The target is a bacterial protein with a rubrerythrin diiron-binding domain, and the binder is a nanobody. The site is a mostly helical surface where acidic side chains sit beside small and aliphatic ones.

Target sequence: MKLCTASETISFIRGLEEKAAAFYESLAGRFPAKKDIFLGFANENVKYVKQVRMAYQSVITDAIEGCFAFDLNPDDFAFETDLPPDASLAQAAAKALEVEDAILSCYSKGAEQSGALLADVPRNFKMIVKKRQNRLEVLRSMK

Starting nanobody: QVQLQESGGGLVQPGGSLRLSCAASGTSFFSGSPGWYRQAPGKERELVASIFRYAGTIYAESVEGRFTISRDNVKNTLYLQMNSLKPEDTAMYYCRDRSPSSWGQGTQVTVSS

Modelled complex:
């Protein structure tokens, strides 16, 4: 099933962000030495969900709901968060990078598709992609 | 479902080089984070390298600086260039596609003098 409307797309992105936040919360429990880092990432996801919702709400009164601005396949951005019980920090970080890559792919493709009809939305998607780069560096450094 | 076929393994002397290939066939080739894994006899399968679309690349510490992962999206092929090979690199090498999680049949790399 393709995601075609802004409402469908934003709800899907919220789901991805919430699933990733739950994953980071679980990592915080598994790796106490990195607890504050992982909880910080989860909190950032919550902030990104709010940012996307606010950008969408700023344009919804212009009768954009019926526009088929998007053409996204949810399966292209699916990810799993399962880890073995004995997974190392390095293995958890590699899984986190898989999760982040899926989410970045969704924001990037969504920004490409959401043109002039949803100006604040693509701007916010691109900003989230840029802000998210720091956590990638942190994750790549975990050994 | 993606089907994966590794090739390019073989016997090589320490210090030598090999280039592994993994040809992907089937439906979509945009699944997230394809990578190379290896398994030596009696050991657990371990990550060697992954290449992400947006999140960069990662390498196992033991191979960083010597191995290079790359992909050709037109040919749907994943590569691993292995330079400065050491006896401890001896293993069966597998490629993997994260979504769906699938594995190739493996290609043997043996580094021996």
């Amino acid at each position: 099933m393709k995601l075609c409307t802004a409402s469908e797309t934003i709800s899907f992105i919220r789901g991805l962000e919430e699933k990733a936040a739950a994953f980071y919360e679980s990592l915080a429990g598994r790796f106490p030495a990195k607890k504050d880092i992982f909880l910080g990432f989860a909190n950032e996801n919550v902030k990104y969900v709010k940012q996307v919702r606010m950008a969408y709400q700023s344009v919804i009164t212009d009768a954009i709901e019926g526009c088929f601005a998007f053409d996204l396949n949810p399966d292209d951005f699916a990810f799993e968060t399962d880890l073995p019980p004995d997974a190392s920090l390095a293995q958890a970080a590699a899984k986190a990078l898989e999760v982040e890559d899926a989410i970045l792919s969704c924001y990037s493709k969504g920004a490409e598709q959401s043109g002039a009809l949803l100006a604040d939305v693509p701007r916010n998607f691109k900003m989230i992609v840029k802000k998210r780069q720091n956590r990638l560096e942190v994750l790549r450094s975990m050994k | 479902q993606v089907q994966l076929q590794e090739s390019g393994g073989g016997l090589v002397q320490p210090g030598g080089s090999l280039r592994l290939s993994c040809a992907a066939s089937g439906t979509s080739f945009f699944s997230g984070s394809p990578g190379w894994y290896r398994q030596a006899p009696g050991k657990e399968r371990e990550l060697v390298a992954s290449i992400f679309r947006y999140a960069g690349t990662i390498y196992a510490e033991s191979v960083e600086g010597r191995f290079t992962i790359s992909r050709d999206n037109v040919k749907n092929t994943l590569y691993l260039q292995m330079n400065s090979l050491k006896p401890e690199d001896t293993a069966m090498y597998y490629c993997r596609d994260r979504s769906p999680s699938s594995w190739g049949q493996g290609t043997q790399v043996t580094v021996s003098s």

Numbering runs sequentially along each chain, without an antibody numbering scheme. All structures and binding outcomes here are computational predictions, and none has been measured.

The starting nanobody leans on CDR2. The backbone of its residues 53 to 55 hydrogen bonds to target D101, and its F52, Y54 and I58 lie against the surrounding helical surface. Framework E64 forms a salt bridge with target K143.

The first mutant combines G32Y in CDR1 with G56D in CDR2, and it ranks lower than the start. The glycines only graze target D101 and R140, respectively, and the mutant cannot be placed reliably. Either position may need glycine's small size or flexibility, but the pair doesn't reveal which.

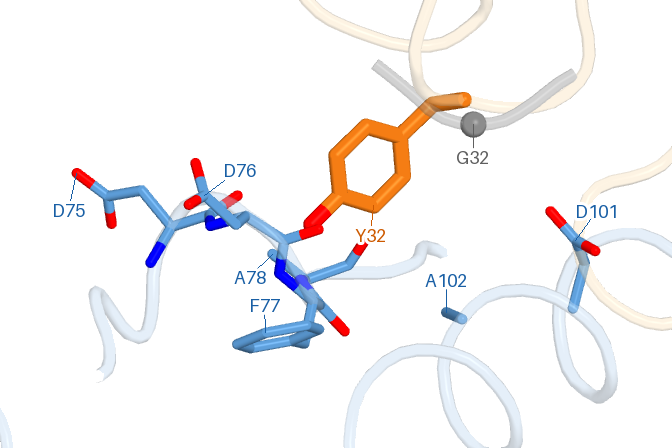
G32Y laid onto the earlier pose near target D76 and D101, with the old side chain gray, the new one orange and target residues blue. Here and below, any dashes link polar atoms that lie close in one sampled model; some don't hold up in repeat predictions, and the text doesn't count them.

Y54T, A55L and S99H together are predicted to weaken binding. Binder Y54 originally covers target L104, S105 and S108, A55 sits against D101 and L136, and S99 has no stable partner. No dependable pose emerges. Threonine may cover too little surface, or leucine may crowd the loop.

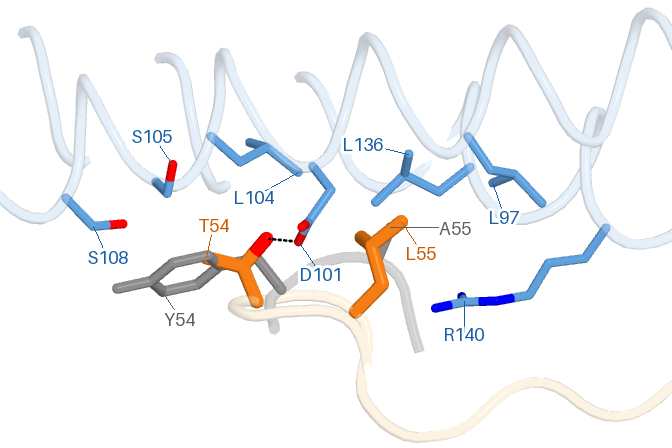
A55L and Y54T beside target D101, L104, S108 and L136.

R53P, in CDR2, ranks higher and becomes the best design so far. Proline has no amide hydrogen to donate, and the backbone hydrogen bond to target D101 gives way to contact with the ring. The pose shifts: binder Y54 now hydrogen bonds to target S108 and R140 and reaches Q133, while F52 leaves target L97 and A55 leaves L136. A stiffer loop or the new seating of the tyrosine may explain the gain.

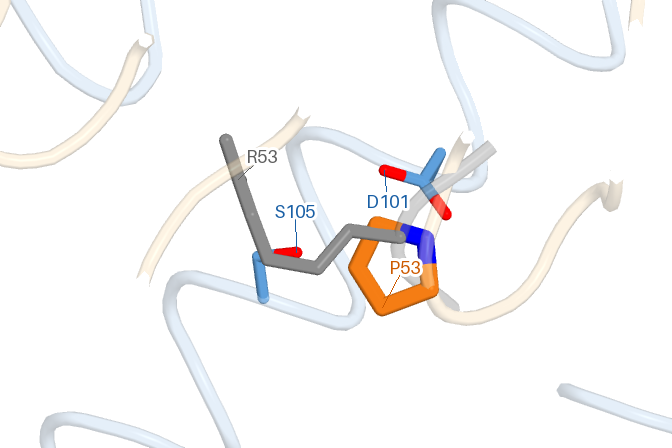
R53P next to target D101 and S105.

With P53E and I58L, the ranking is essentially unchanged, so neither is kept. Glutamate restores the backbone bond to target D101, and leucine touches target A94 and R140 as well as L97. However, the pose shifts again and binder Y54 loses its hydrogen bond to target S108, so gains and losses may cancel.

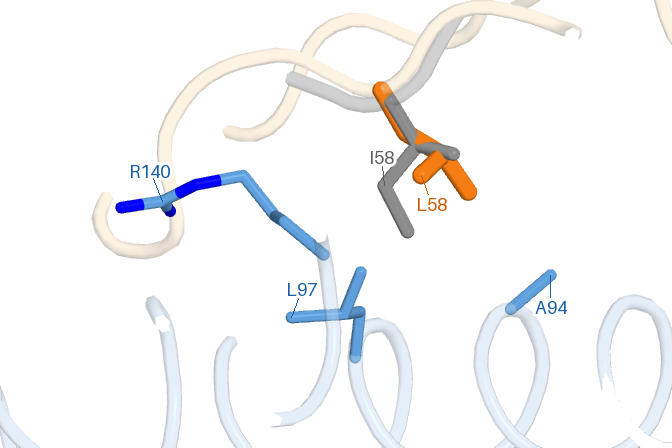
I58L near target A94, L97 and R140, with the old binder laid onto the new pose.

R98E, in CDR3, is predicted to weaken binding sharply. In the best design so far, this arginine forms a salt bridge with target D101 and hydrogen bonds to target S105 and the backbone of D76. The mutant has no credible pose. Glutamate probably both removes that anchor and repels the nearby aspartates.

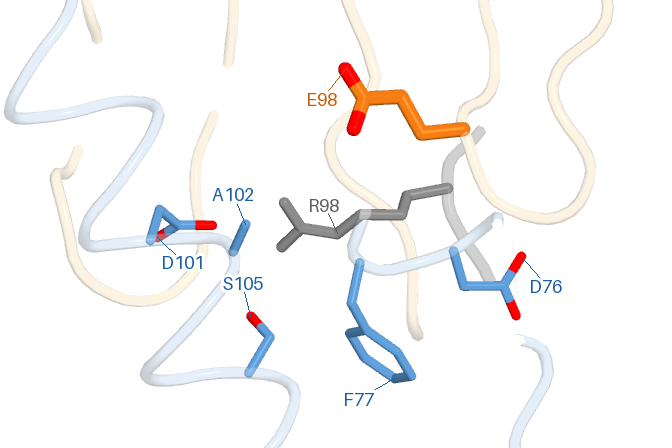
R98E among target D76, D101 and S105.

F52L is predicted to strengthen binding and is carried forward. Phenylalanine contacts target E98 and D101, and leucine keeps both while adding L97. New hydrogen bonds join binder S33 to target D101, Y37 to target E98, and the Y59 backbone to target K143, although a little packing is lost elsewhere. The smaller side chain may let the surfaces settle closer.

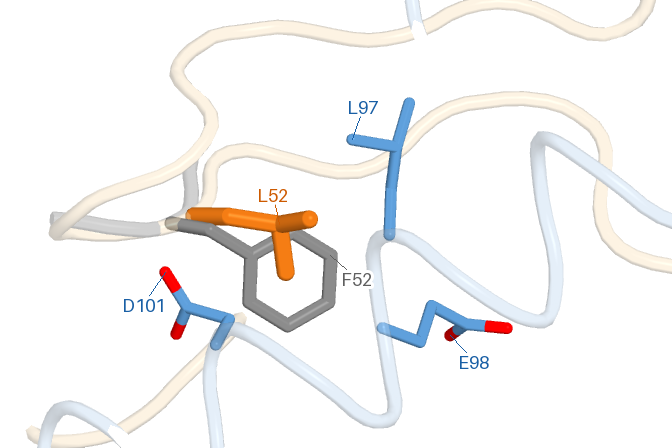
F52L against target L97, E98 and D101.

G32N leaves the ranking about where it is and is set aside. Neither glycine nor asparagine holds a lasting contact with the target here.

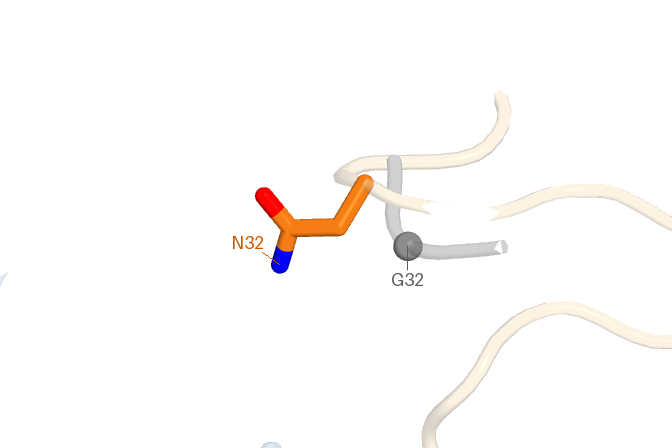
G32N, with no target residue close enough to be drawn.

The mutant carrying A55V and I58L ranks higher, and both edits stay. Binder V55 keeps alanine's backbone bonds to target D101 and R140 and its contact with L97, and adds packing against D101 and L136. Binder L58 touches target L97 and K143 just as isoleucine does. The hydrogen bond from binder S33 disappears. Valine filling a small hydrophobic gap is the likelier explanation, though it is never tested alone.

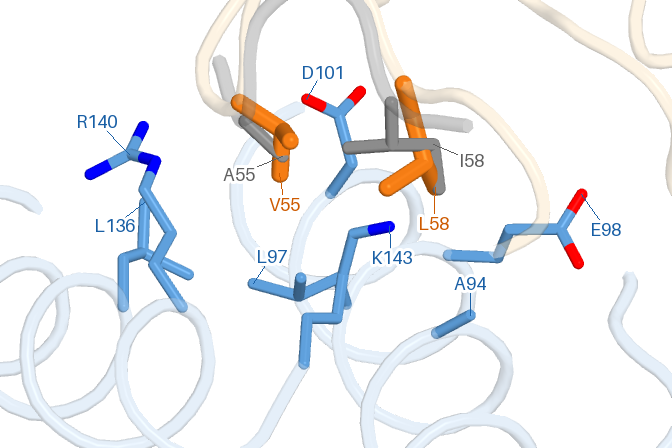
A55V and I58L alongside target L97, D101, L136, R140 and K143.

Combining S33A and P34A in CDR1 with P53E is predicted to strengthen binding, making this the best design so far. Binder A33 only brushes target D101, and position 34 stays out of contact. Where proline skims the surface, binder E53 hydrogen bonds to target S105 and, through its backbone, to D101. That also brings two negative charges close, and binder R98 loses its own bond to S105. Since P53E brings no net gain in its earlier pairing, the benefit may depend on context or come from the alanines reshaping CDR1.

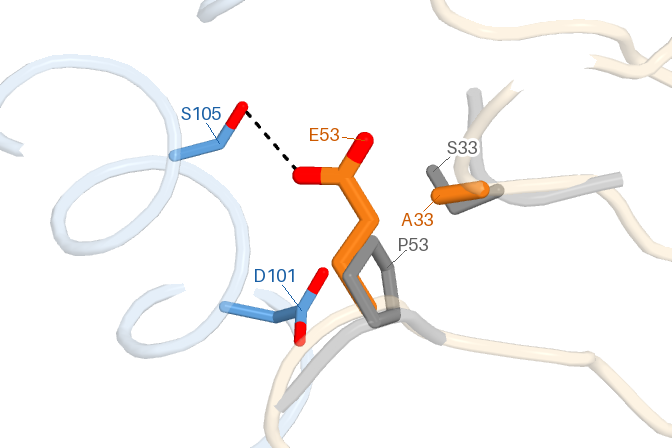
P53E and S33A near target D101 and S105.

G32N with Y54R ranks lower. Binder N32 gains a hydrogen bond to the backbone of target D76. Arginine at 54 retains the contacts with target D101 and L104 but lacks tyrosine's hydrogen bond to S108. As G32N alone is neutral in an earlier design, losing the tyrosine is the more plausible cause.

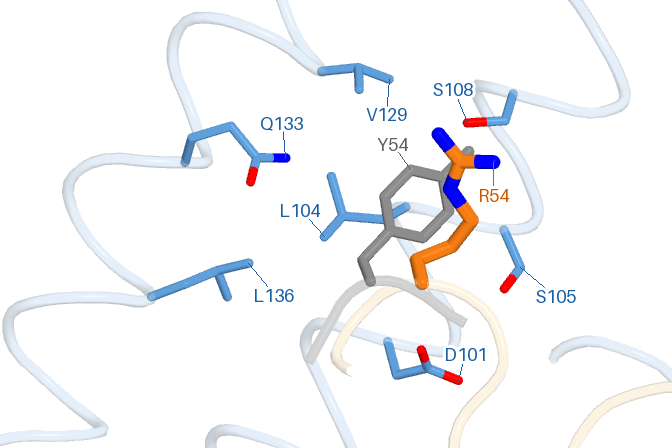
Y54R beside target D101, L104 and S108.

For E53K, L58Y and P100L, the result is a far lower ranking. Binder K53 keeps the backbone bond to target D101 but loses the bond to S105. Binder Y58 touches only target A94, giving up L97 and K143, and position 100 loses its faint contact with target D76. Binder Y59 and E64 also let go of target K143. The bulky tyrosine may pry this edge open, but the other edits could contribute.

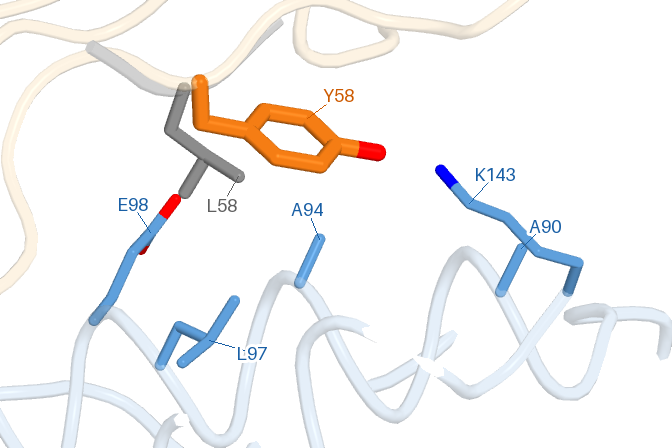
L58Y near target A94, L97 and K143.

G32N, E53P and Y54R are together predicted to weaken binding. Binder N32 again reaches the backbone of target D76, while proline trades the hydrogen bonds at 53 for packing against target D101. Once more, arginine at 54 fails to replace the bond to target S108.

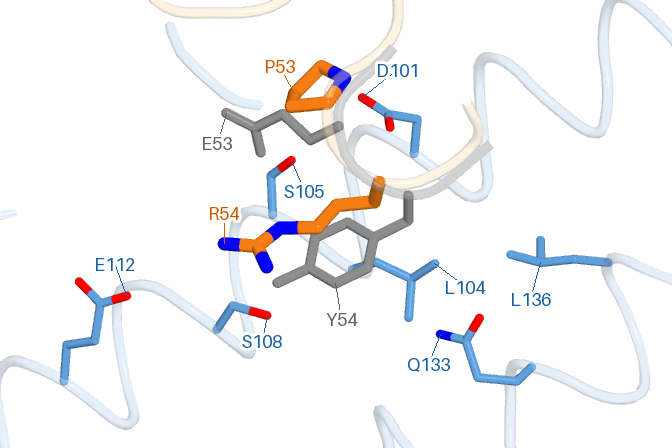
Y54R and E53P around target D101, L104, S105 and S108.

Y59L makes no appreciable difference to the ranking and is not adopted. Both residues bond to target K143 through their backbone, which probably explains the tolerance.

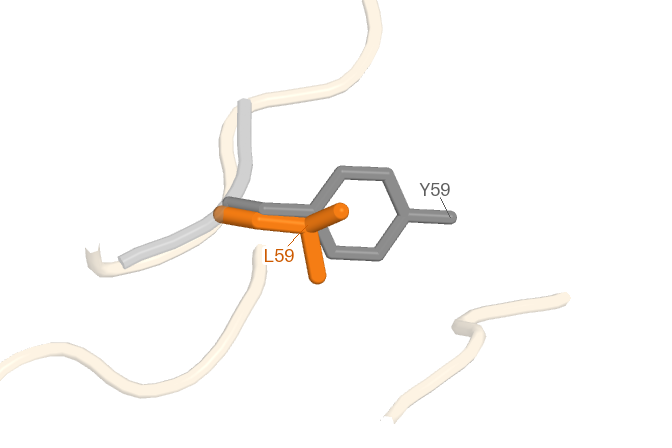
Y59L, with no target residue near enough to show.

A mutant with F29T, G32N and E53P ranks about level with the best design so far, which stays. Binder position 29 is out of contact either way, and N32 just grazes target S105. Proline loses glutamate's hydrogen bonds but removes its charge clash, and binder R98 regains target S105. G32N and E53P are thus tolerated here, further implicating Y54R in the earlier losses.

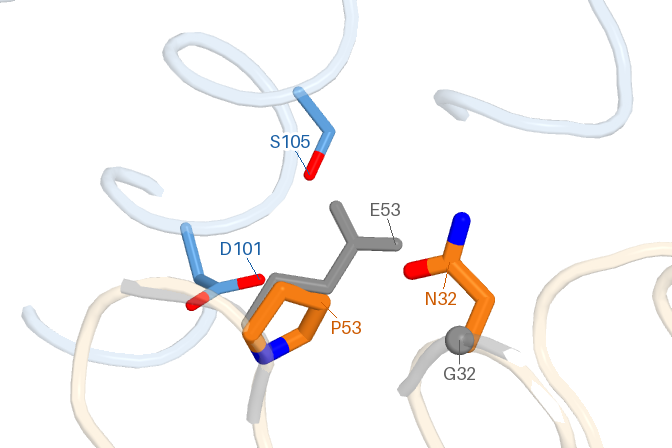
E53P and G32N by target D101 and S105.

Y59D, R98G and S101L together rank far lower. Before the edits, binder Y59 bonds to target K143, binder R98 pairs with target D101, and binder S101 contacts target D75 and D76. The mutant yields no trustworthy pose. Losing the arginine is the leading suspect, given R98E, though it isn't isolated here.

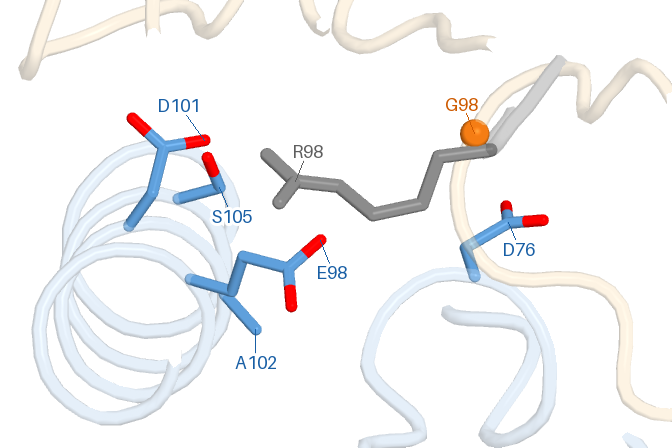
R98G near target D76, D101 and A102.

The best design overall carries S33A, P34A, F52L, R53E (by way of proline), A55V and I58L. It ranks far higher than the start, and its interface is predicted with confidence.

Final nanobody: QVQLQESGGGLVQPGGSLRLSCAASGTSFFSGAAGWYRQAPGKERELVASILEYVGTLYAESVEGRFTISRDNVKNTLYLQMNSLKPEDTAMYYCRDRSPSSWGQGTQVTVSS

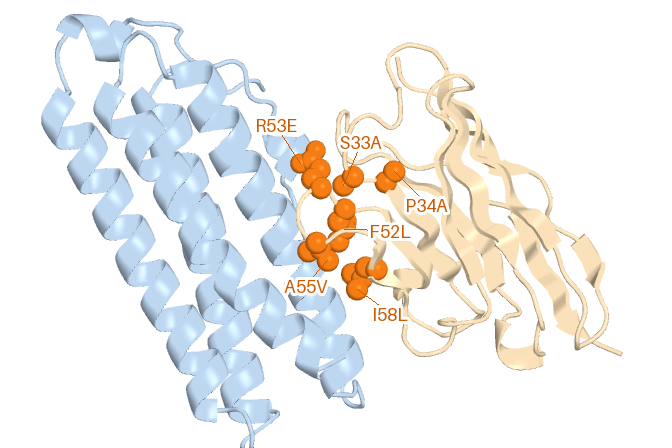
The final complex, with the target pale blue, the binder pale orange and side chains that differ from the start as orange spheres.

The predictions favor a binder built around target D101, with CDR2 backbone hydrogen bonds and a salt bridge from binder R98. They favor tyrosine at binder 54, covering target L104 and bonding to S108, and modest aliphatic side chains at 52, 55 and 58 along target L97, E98 and L136. At the edges, binder Y37 holds target E98, E64 and the backbone of 59 hold K143, and CDR3 serines meet D75 and D76. Binder 53 accepts proline or glutamate, and 59 accepts leucine. Above all, the predictions argue against reversing the charge at binder 98. With less certainty, because those edits come in combinations, they also discourage replacing Y54 or putting bulkier side chains at 55 and 58.